# Side-chain replacements in a minibinder against a PqqD family protein

Our target was a PqqD family protein from Kribbella deserti.

Target sequence: MADTATAAYSLPRYVYASITADGAMLLDTRRKGTWFTVNPTGAHLLRLLLAGATLDQAVTALAAFYGTDRTTIGIDMAHLATDLTLHGLLQQPAQVSGK

Starting minibinder: SRRRFGADSPESWEAALQFLRDGGRRLYELAVLAALRDPGARSPRAALRRVARDMERALRRRARRSPEAARVLREFERELRRLQ

Predicted complex (target, then binder):
């Protein structure tokens, strides 16, 4: 398995985040008066991704931490990362062209 | 889902209020992180005040149609005065 050209997830410049064990709050400064909440498990995902983990690495760590089925938590976390990305609250790593 | 990720709900209104009740500590953390990422940020306090005023405006809009939002707004404004 090749891990070529993998960059880390990041927060866009216009997103401010407070991430704790109790959850996260994301502020989208592009839209005044707009903020979002993320539950504790999602905040844990965010900490791992922003620290440089790939989604697969983060899911593996979360499954171990919560003692749960990797497939089940992986589906939930992939949906969360996608939802945050589609809302412009998270920037996924650059992807290699050629699909 | 709202339990994983959500916005503009009674839960999110209460989260804004609770954030301000914690003395703006979490918003201050956000402002510091933004300053490290965006050198144009002038100060954590100015960023905090700007965000709090935007939150107040959003809550005020909801308060026109919701007694629950109106209650949260009154408490939010009380806490905002303590911040200033």
């Amino acid at each position: 398995m090749a891990d070529t050209a993998t960059a880390a997830y990041s927060l866009p410049r216009y997103v401010y985040a407070s991430i704790t064990a109790d959850g996260a709050m994301l502020l989208d400064t592009r839209r005044k008066g707009t903020w979002f909440t993320v539950n504790p498990t999602g905040a844990h995902l965010l900490r791992l991704l922003l620290a440089g983990a790939t989604l697969d690495q983060a899911v593996t760590a979360l499954a171990a931490f919560y003692g749960t089925d990797r497939t089940t938590i992986g589906i939930d976390m992939a949906h969360l990362a996608t939802d945050l990305t589609l809302h412009g609250l998270l920037q996924q790593p650059a992807q290699v062209s050629g699909k | 889902s709202r339990r994983r990720f959500g916005a503009d709900s009674p839960e999110s209104w209460e989260a804004a209020l609770q954030f301000l009740r914690d003395g703006g500590r979490r918003l201050y953390e956000l402002a510091v992180l933004a300053a490290l990422r965006d050198p144009g940020a002038r100060s954590p306090r100015a960023a905090l005040r700007r965000v709090a005023r935007d939150m107040e405006r959003a809550l005020r809009r909801r308060a026109r149609r919701s007694p629950e939002a109106a209650r949260v707004l009154r408490e939010f404004e009380r806490e905002l005065r303590r911040l200033q």

All structures and binding outcomes here were computed, and none was measured.

## R4Y, F5N and A7W

We began in the binder's opening loop. Arg4 made a salt bridge to target Asp76, Phe5 lay against a largely hydrophobic target patch including Phe36, Val38 and Leu84, and Ala7 touched that same Phe36.

Predicted affinity after these replacements stood below that of the start, our working design. No reliable pose emerged. Losing the salt bridge or the phenyl ring could have been responsible.

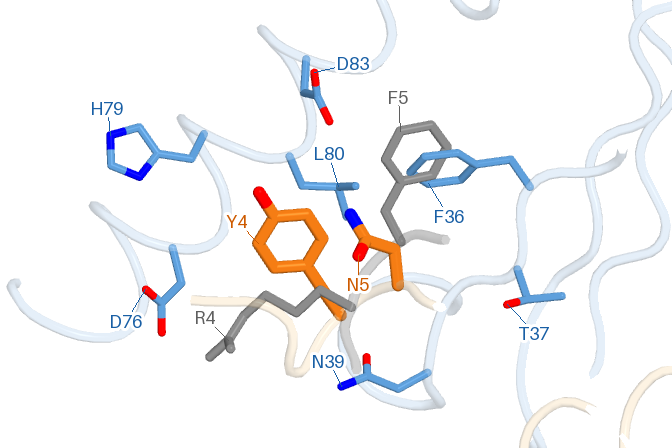
R4Y and F5N near target Phe36, Asp76 and Leu80, with old side chains gray, new ones orange and target residues blue. The close-ups each come from a single predicted structure, whose polar contacts are dashed; some don't hold up in repeat predictions, and the text doesn't count them.

## F5Y, L30V and D38Q

Binder Phe5 gained a hydroxyl, and Leu30, which touched target Tyr16, Ala17 and Ser18, was shortened. Binder Asp38 had no steady partner.

This variant's predicted affinity was lower, and its placement uncertain. Perhaps the hydroxyl suited the hydrophobic patch poorly, or valine fell short of the strand.

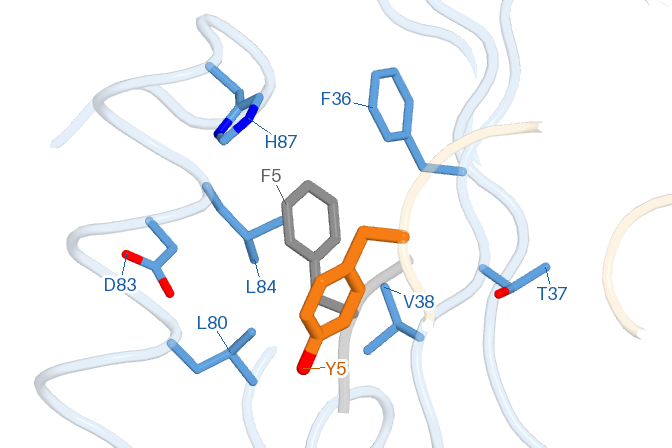
F5Y overlaid on the earlier pose, near target Phe36, Val38 and Leu84.

## A58Y

Ala58, in the binder's third helix, rested against target Trp35.

My read of the prediction was a probable loss in affinity. The complex could not be modelled confidently, but I suspected too little room for a ring.

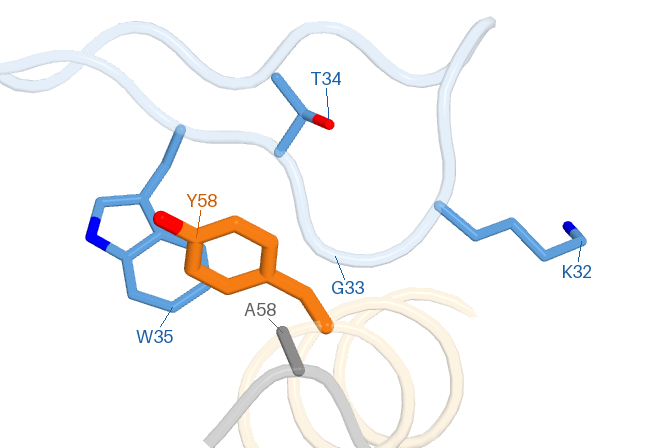
A58Y overlaid on the earlier pose, near target Thr34 and Trp35.

## D54R

A turn away, binder Asp54 lay against target Lys32.

With the charge reversed, predicted affinity was lost. There was no dependable pose, though repulsion between arginine and lysine seemed plausible.

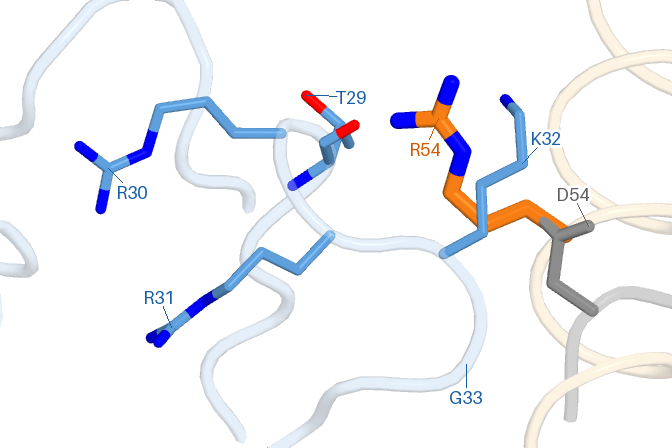
D54R overlaid on the earlier pose, near target Arg30, Arg31 and Lys32.

## R26Q, E29W and D54Q

In the binder's second helix, Arg26 touched target Thr20 and Glu29 had no regular contact. Binder Asp54, beside target Lys32, changed too.

Computed affinity stood below the working design's. With the binding geometry unresolved, I could not single out a cause.

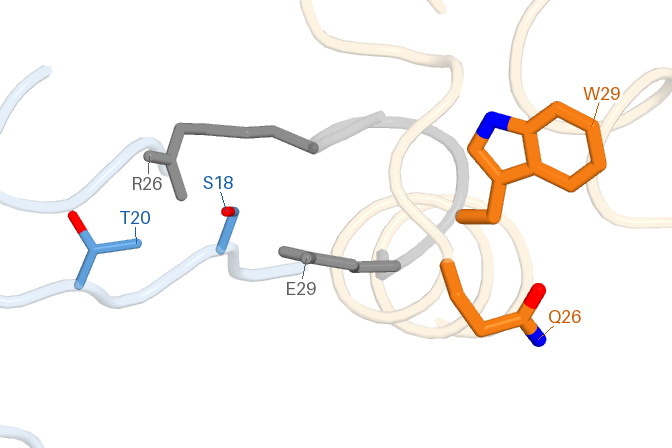
R26Q and E29W overlaid on the earlier pose, near target Ser18 and Thr20.

## G6N and R37A

Binder Gly6 shared a backbone hydrogen bond with target Thr37, while Arg37, in the binder's second helix, had no lasting partner.

Predicted affinity was lower, with no trustworthy pose to say which replacement mattered.

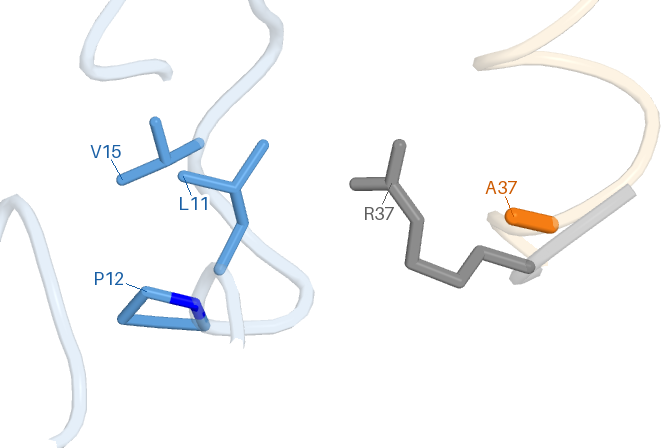
R37A overlaid on the earlier pose, near target Leu11, Pro12 and Val15.

## E29D

This replacement shortened binder Glu29, which made no steady target contact, and kept its charge.

I read the calculation as a probable loss in affinity. The pose was uncertain and contacts offered no explanation, though aspartate's weaker preference for helices might have mattered.

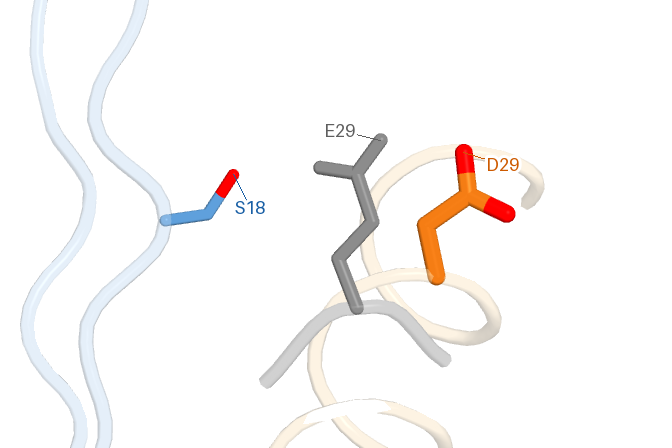
E29D overlaid on the earlier pose, near target Ser18.

## A7V, A16Q and L30Q

Binder Ala7, Ala16 and Leu30 each touched a target aromatic: Phe36, Trp35 and Tyr16, respectively.

These replacements cost predicted affinity and left the binder's position unclear. Polar glutamines may have been poor partners for those rings.

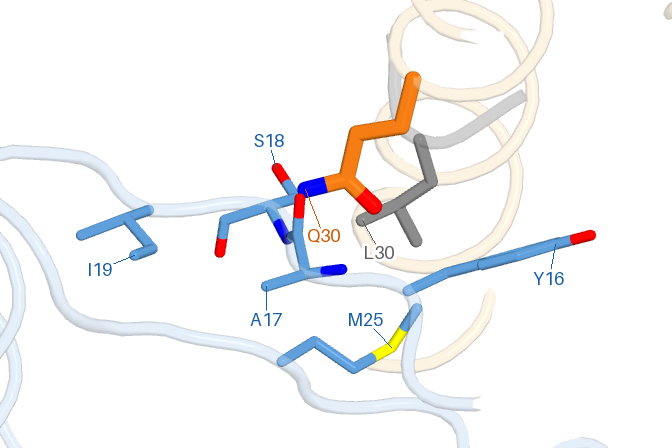
L30Q overlaid on the earlier pose, near target Tyr16, Ala17 and Ser18.

## R3E, R4S and D54S

Binder Arg3 and Arg4 hydrogen-bonded through their backbones to target Asn39. Arg4 also paired with target Asp76, and binder Asp54 met target Lys32.

Expected affinity stood below that of the start, still our working design. No convincing pose appeared, and lost charge complementarity was one possible reason.

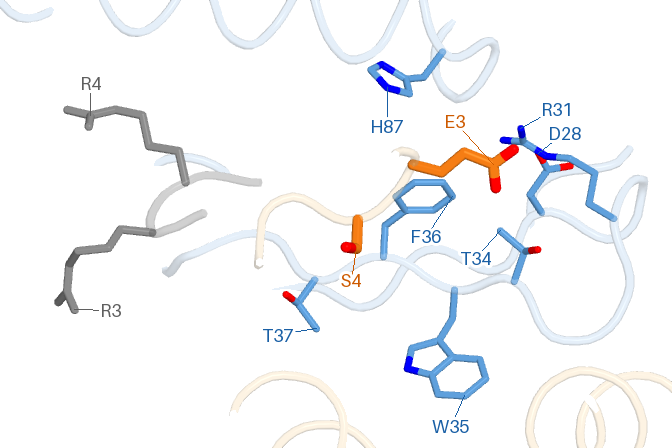
R4S and R3E overlaid on the earlier pose, with target Trp35, Phe36 and Thr37.

## A34M

Ala34, in the binder's second helix, touched target Tyr16.

This variant's predicted affinity was higher, and it became the working design. Met34 kept the same partner, and its longer, flexible side chain probably covered the ring better.

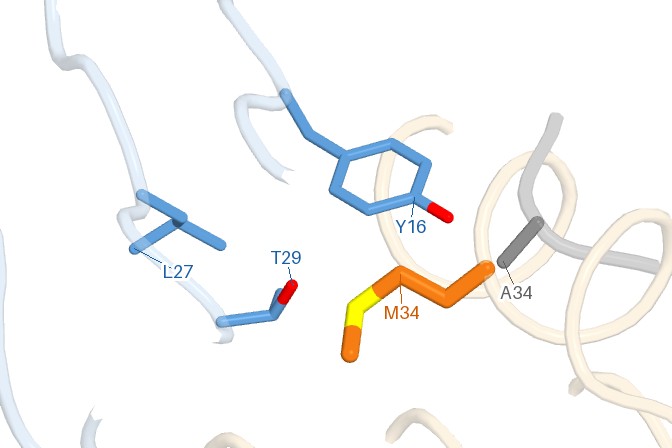
A34M near target Tyr16, Leu27 and Thr29, with the old binder overlaid on the new pose.

## A15S

Ala15, in the binder's first helix, sat against target Thr37.

My read of the model was a probable loss in affinity, so alanine stayed. Ser15 still touched Thr37, and binder Ala7 reached target Trp35. However, binder Arg4 lost its bonds to target Asn39 and Asp76, and binder Phe5 left target Leu80. A small polar change had apparently disturbed the neighbouring loop.

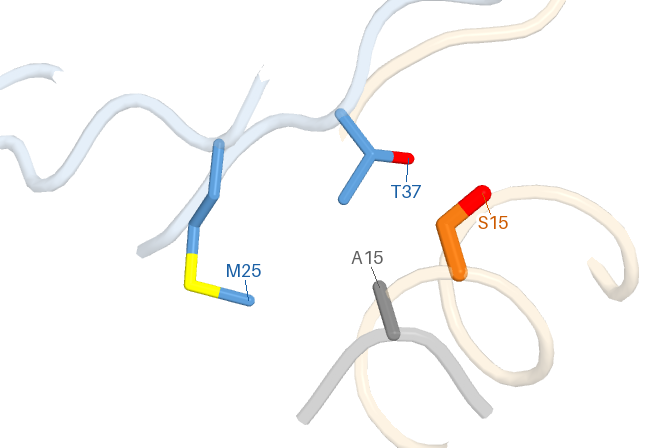
A15S near target Met25 and Thr37.

## F5M and G6L

Back in that loop, binder Phe5 covered the hydrophobic patch, and Gly6 hydrogen-bonded to target Thr37.

Together these replacements gained predicted affinity, and both were carried forward. Met5 retained most of the patch, though not target Leu80 or Leu89, and Leu6 kept the bond to Thr37's backbone. Methionine may have fitted more easily, or leucine may have steadied the loop.

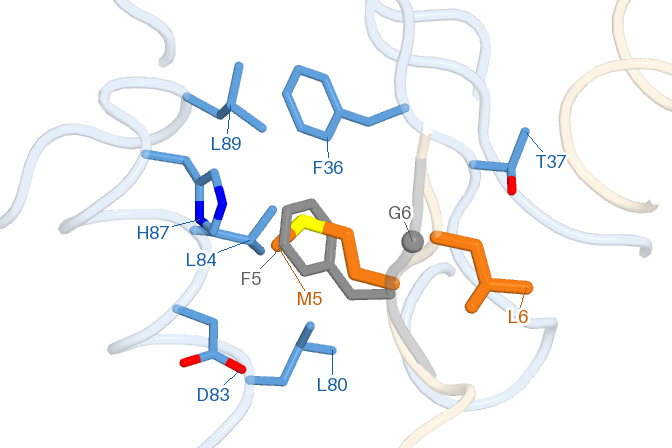
F5M and G6L near target Phe36, Thr37, Leu84 and His87.

## L33E, V51I and D54I

Binder Leu33, in the second helix, touched target Tyr16. In the third, Val51 met target Leu27 and Asp54 met target Lys32.

Predicted affinity stood above the working design's, and all three were kept. Glu33 only grazed Tyr16, Ile51 stayed on Leu27, and Ile54 lay against target Thr29 and Gly33. The pose shifted: binder Met5 reached target Met77 and took over the backbone bond to target Asn39 from binder Arg4, which also lost its salt bridge. Better nonpolar packing may have outweighed that loss, although no replacement was tested alone.

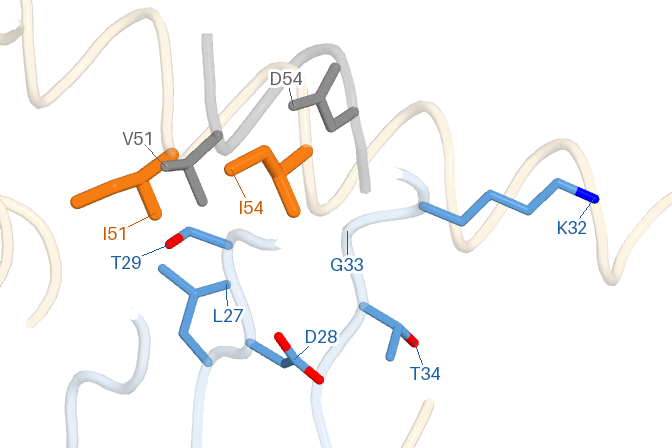
D54I and V51I near target Leu27, Thr29 and Gly33.

## A7Q, R50M and R62G

By now binder Ala7 shared a backbone bond with target Thr37. In the binder's third helix, Arg50 brushed target Thr29 and Arg62 hydrogen-bonded to target Thr34.

Predicted affinity was far lower. Gln7 kept its bond, but Met50 and Gly62 had no steady partners, and binder Ala58 lost Thr34. New contacts from binder Ser12 and Trp13 to target Trp35 evidently did not compensate. Glycine may also have loosened the helix.

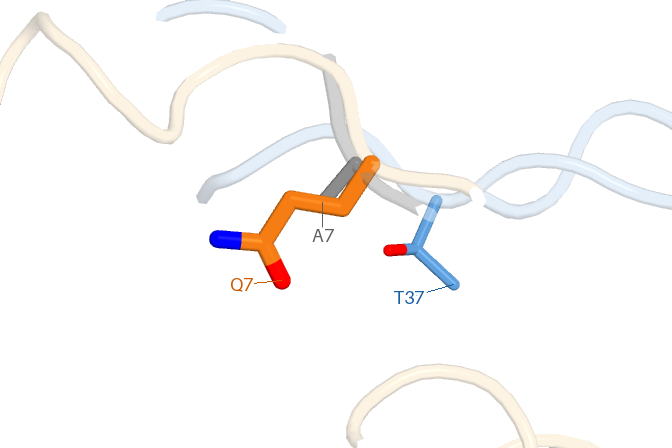
A7Q beside target Thr37.

## A7R and L30F

Binder Ala7 held the backbone of target Thr37, while binder Leu30 rested on target Tyr16, Ala17 and Leu27.

I took the prediction as a probable loss in affinity. Arg7 preserved the backbone bond and Phe30 added target Ser18 and Met25, but binder Arg26 lost its hydrogen bond to Ser18's backbone. The ring may have crowded it out.

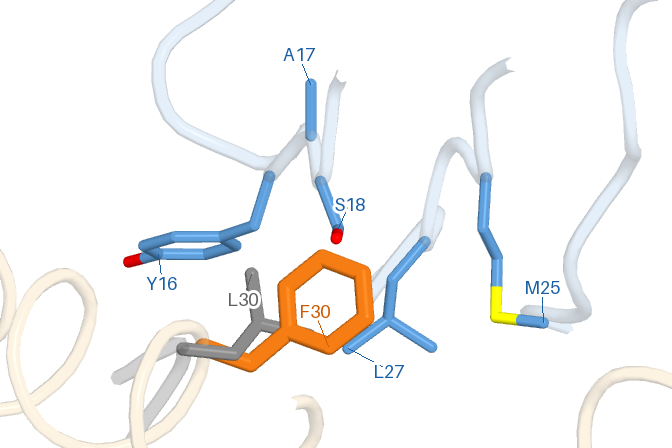
L30F near target Tyr16, Ser18 and Met25.

## R2I, W13H and R61M

Binder Arg2, in the opening loop, skimmed target Asp76, and Trp13, in the first helix, skimmed target Trp35. Binder Arg61, in the third, touched target Lys32 and hydrogen-bonded to the backbone of target Gly33.

As a result of these replacements, much predicted affinity was lost. His13 settled against Trp35, but Ile2 and Met61 made no steady contact. Binder Leu6, Asp8 and Arg62 also lost contacts with target Leu89, Phe36 and Thr34, respectively. I suspected Arg61 had been an anchor.

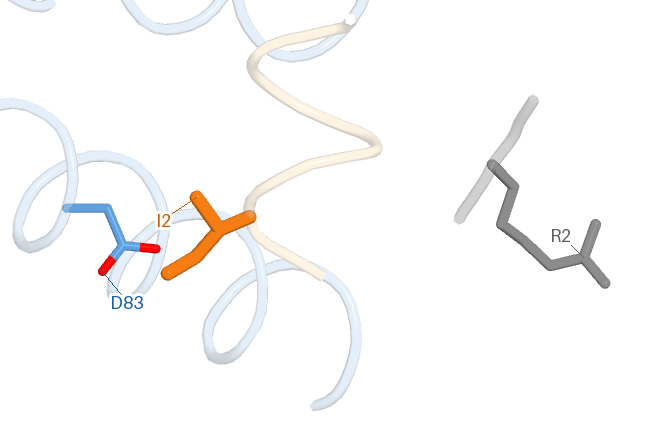
R2I near target Asp83, with the old binder overlaid on the new pose.

## S12T, A16P and L30F

In the binder's first helix, Ser12 hydrogen-bonded through its backbone to target Trp35, and Ala16 leaned on that residue. Binder Leu30 touched target Tyr16, Ala17 and Leu27.

Modelled affinity stood far below the working design's. Thr12 kept serine's contacts, Pro16 added target Met25, and Phe30 added target Ser18 and Met25. Binder Arg26 again lost its bond to Ser18's backbone, which cast suspicion on phenylalanine, and proline may have strained the helix besides.

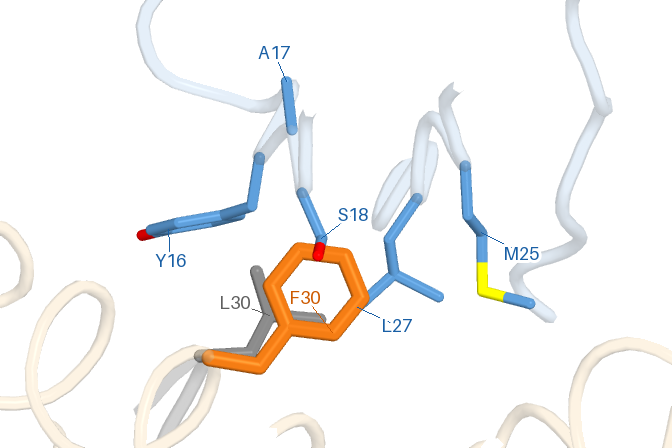
L30F with target Tyr16, Ala17, Ser18 and Leu27.

## The final design and the target's preferences

The best design carried A34M, F5M, G6L, L33E, V51I and D54I. Its interface was modelled confidently, and its predicted binding was far better than the start's.

Final sequence: SRRRMLADSPESWEAALQFLRDGGRRLYELAVEMALRDPGARSPRAALRRIARIMERALRRRARRSPEAARVLREFERELRRLQ

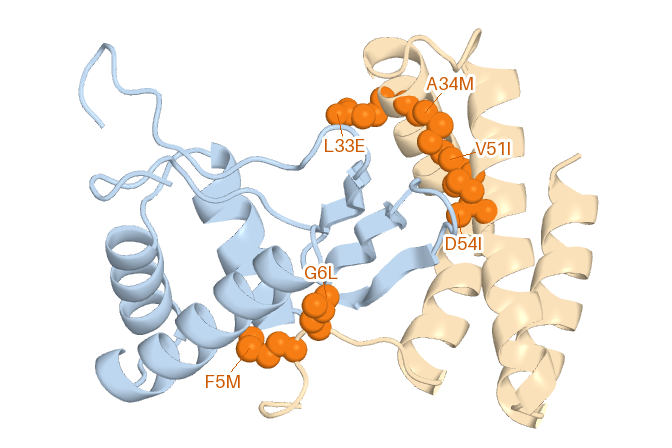
The whole final complex, with the target pale blue, the binder pale orange and side chains differing from the start as orange spheres.

So what did this target want? In the binder's opening loop, the predictions favored flexible hydrophobic side chains: Met5 ended up against target Met77 and Leu80, and Leu6 against target Phe36, Leu84 and Leu89. Backbone bonds from binder Met5 and Ala7 tied that loop to target Asn39 and Thr37.

Along the helices, they favored nonpolar packing, with binder Leu30 and Met34 on target Tyr16, Ile51 on target Leu27, and Ile54 on target Thr29. Around target Trp35, the binder kept small Ala16 and Ala58 alongside Met55 and Leu59. Binder Arg26, Arg37, Arg61 and Arg62 supplied hydrogen bonds, largely to the target's backbone.

As single binder replacements, the predictions disfavored serine at 15, aspartate at 29, arginine at 54 and tyrosine at 58. Combined variants argued more tentatively against polar residues at 5, phenylalanine at 30, proline or glycine within helices, and giving up Arg61 or Arg62.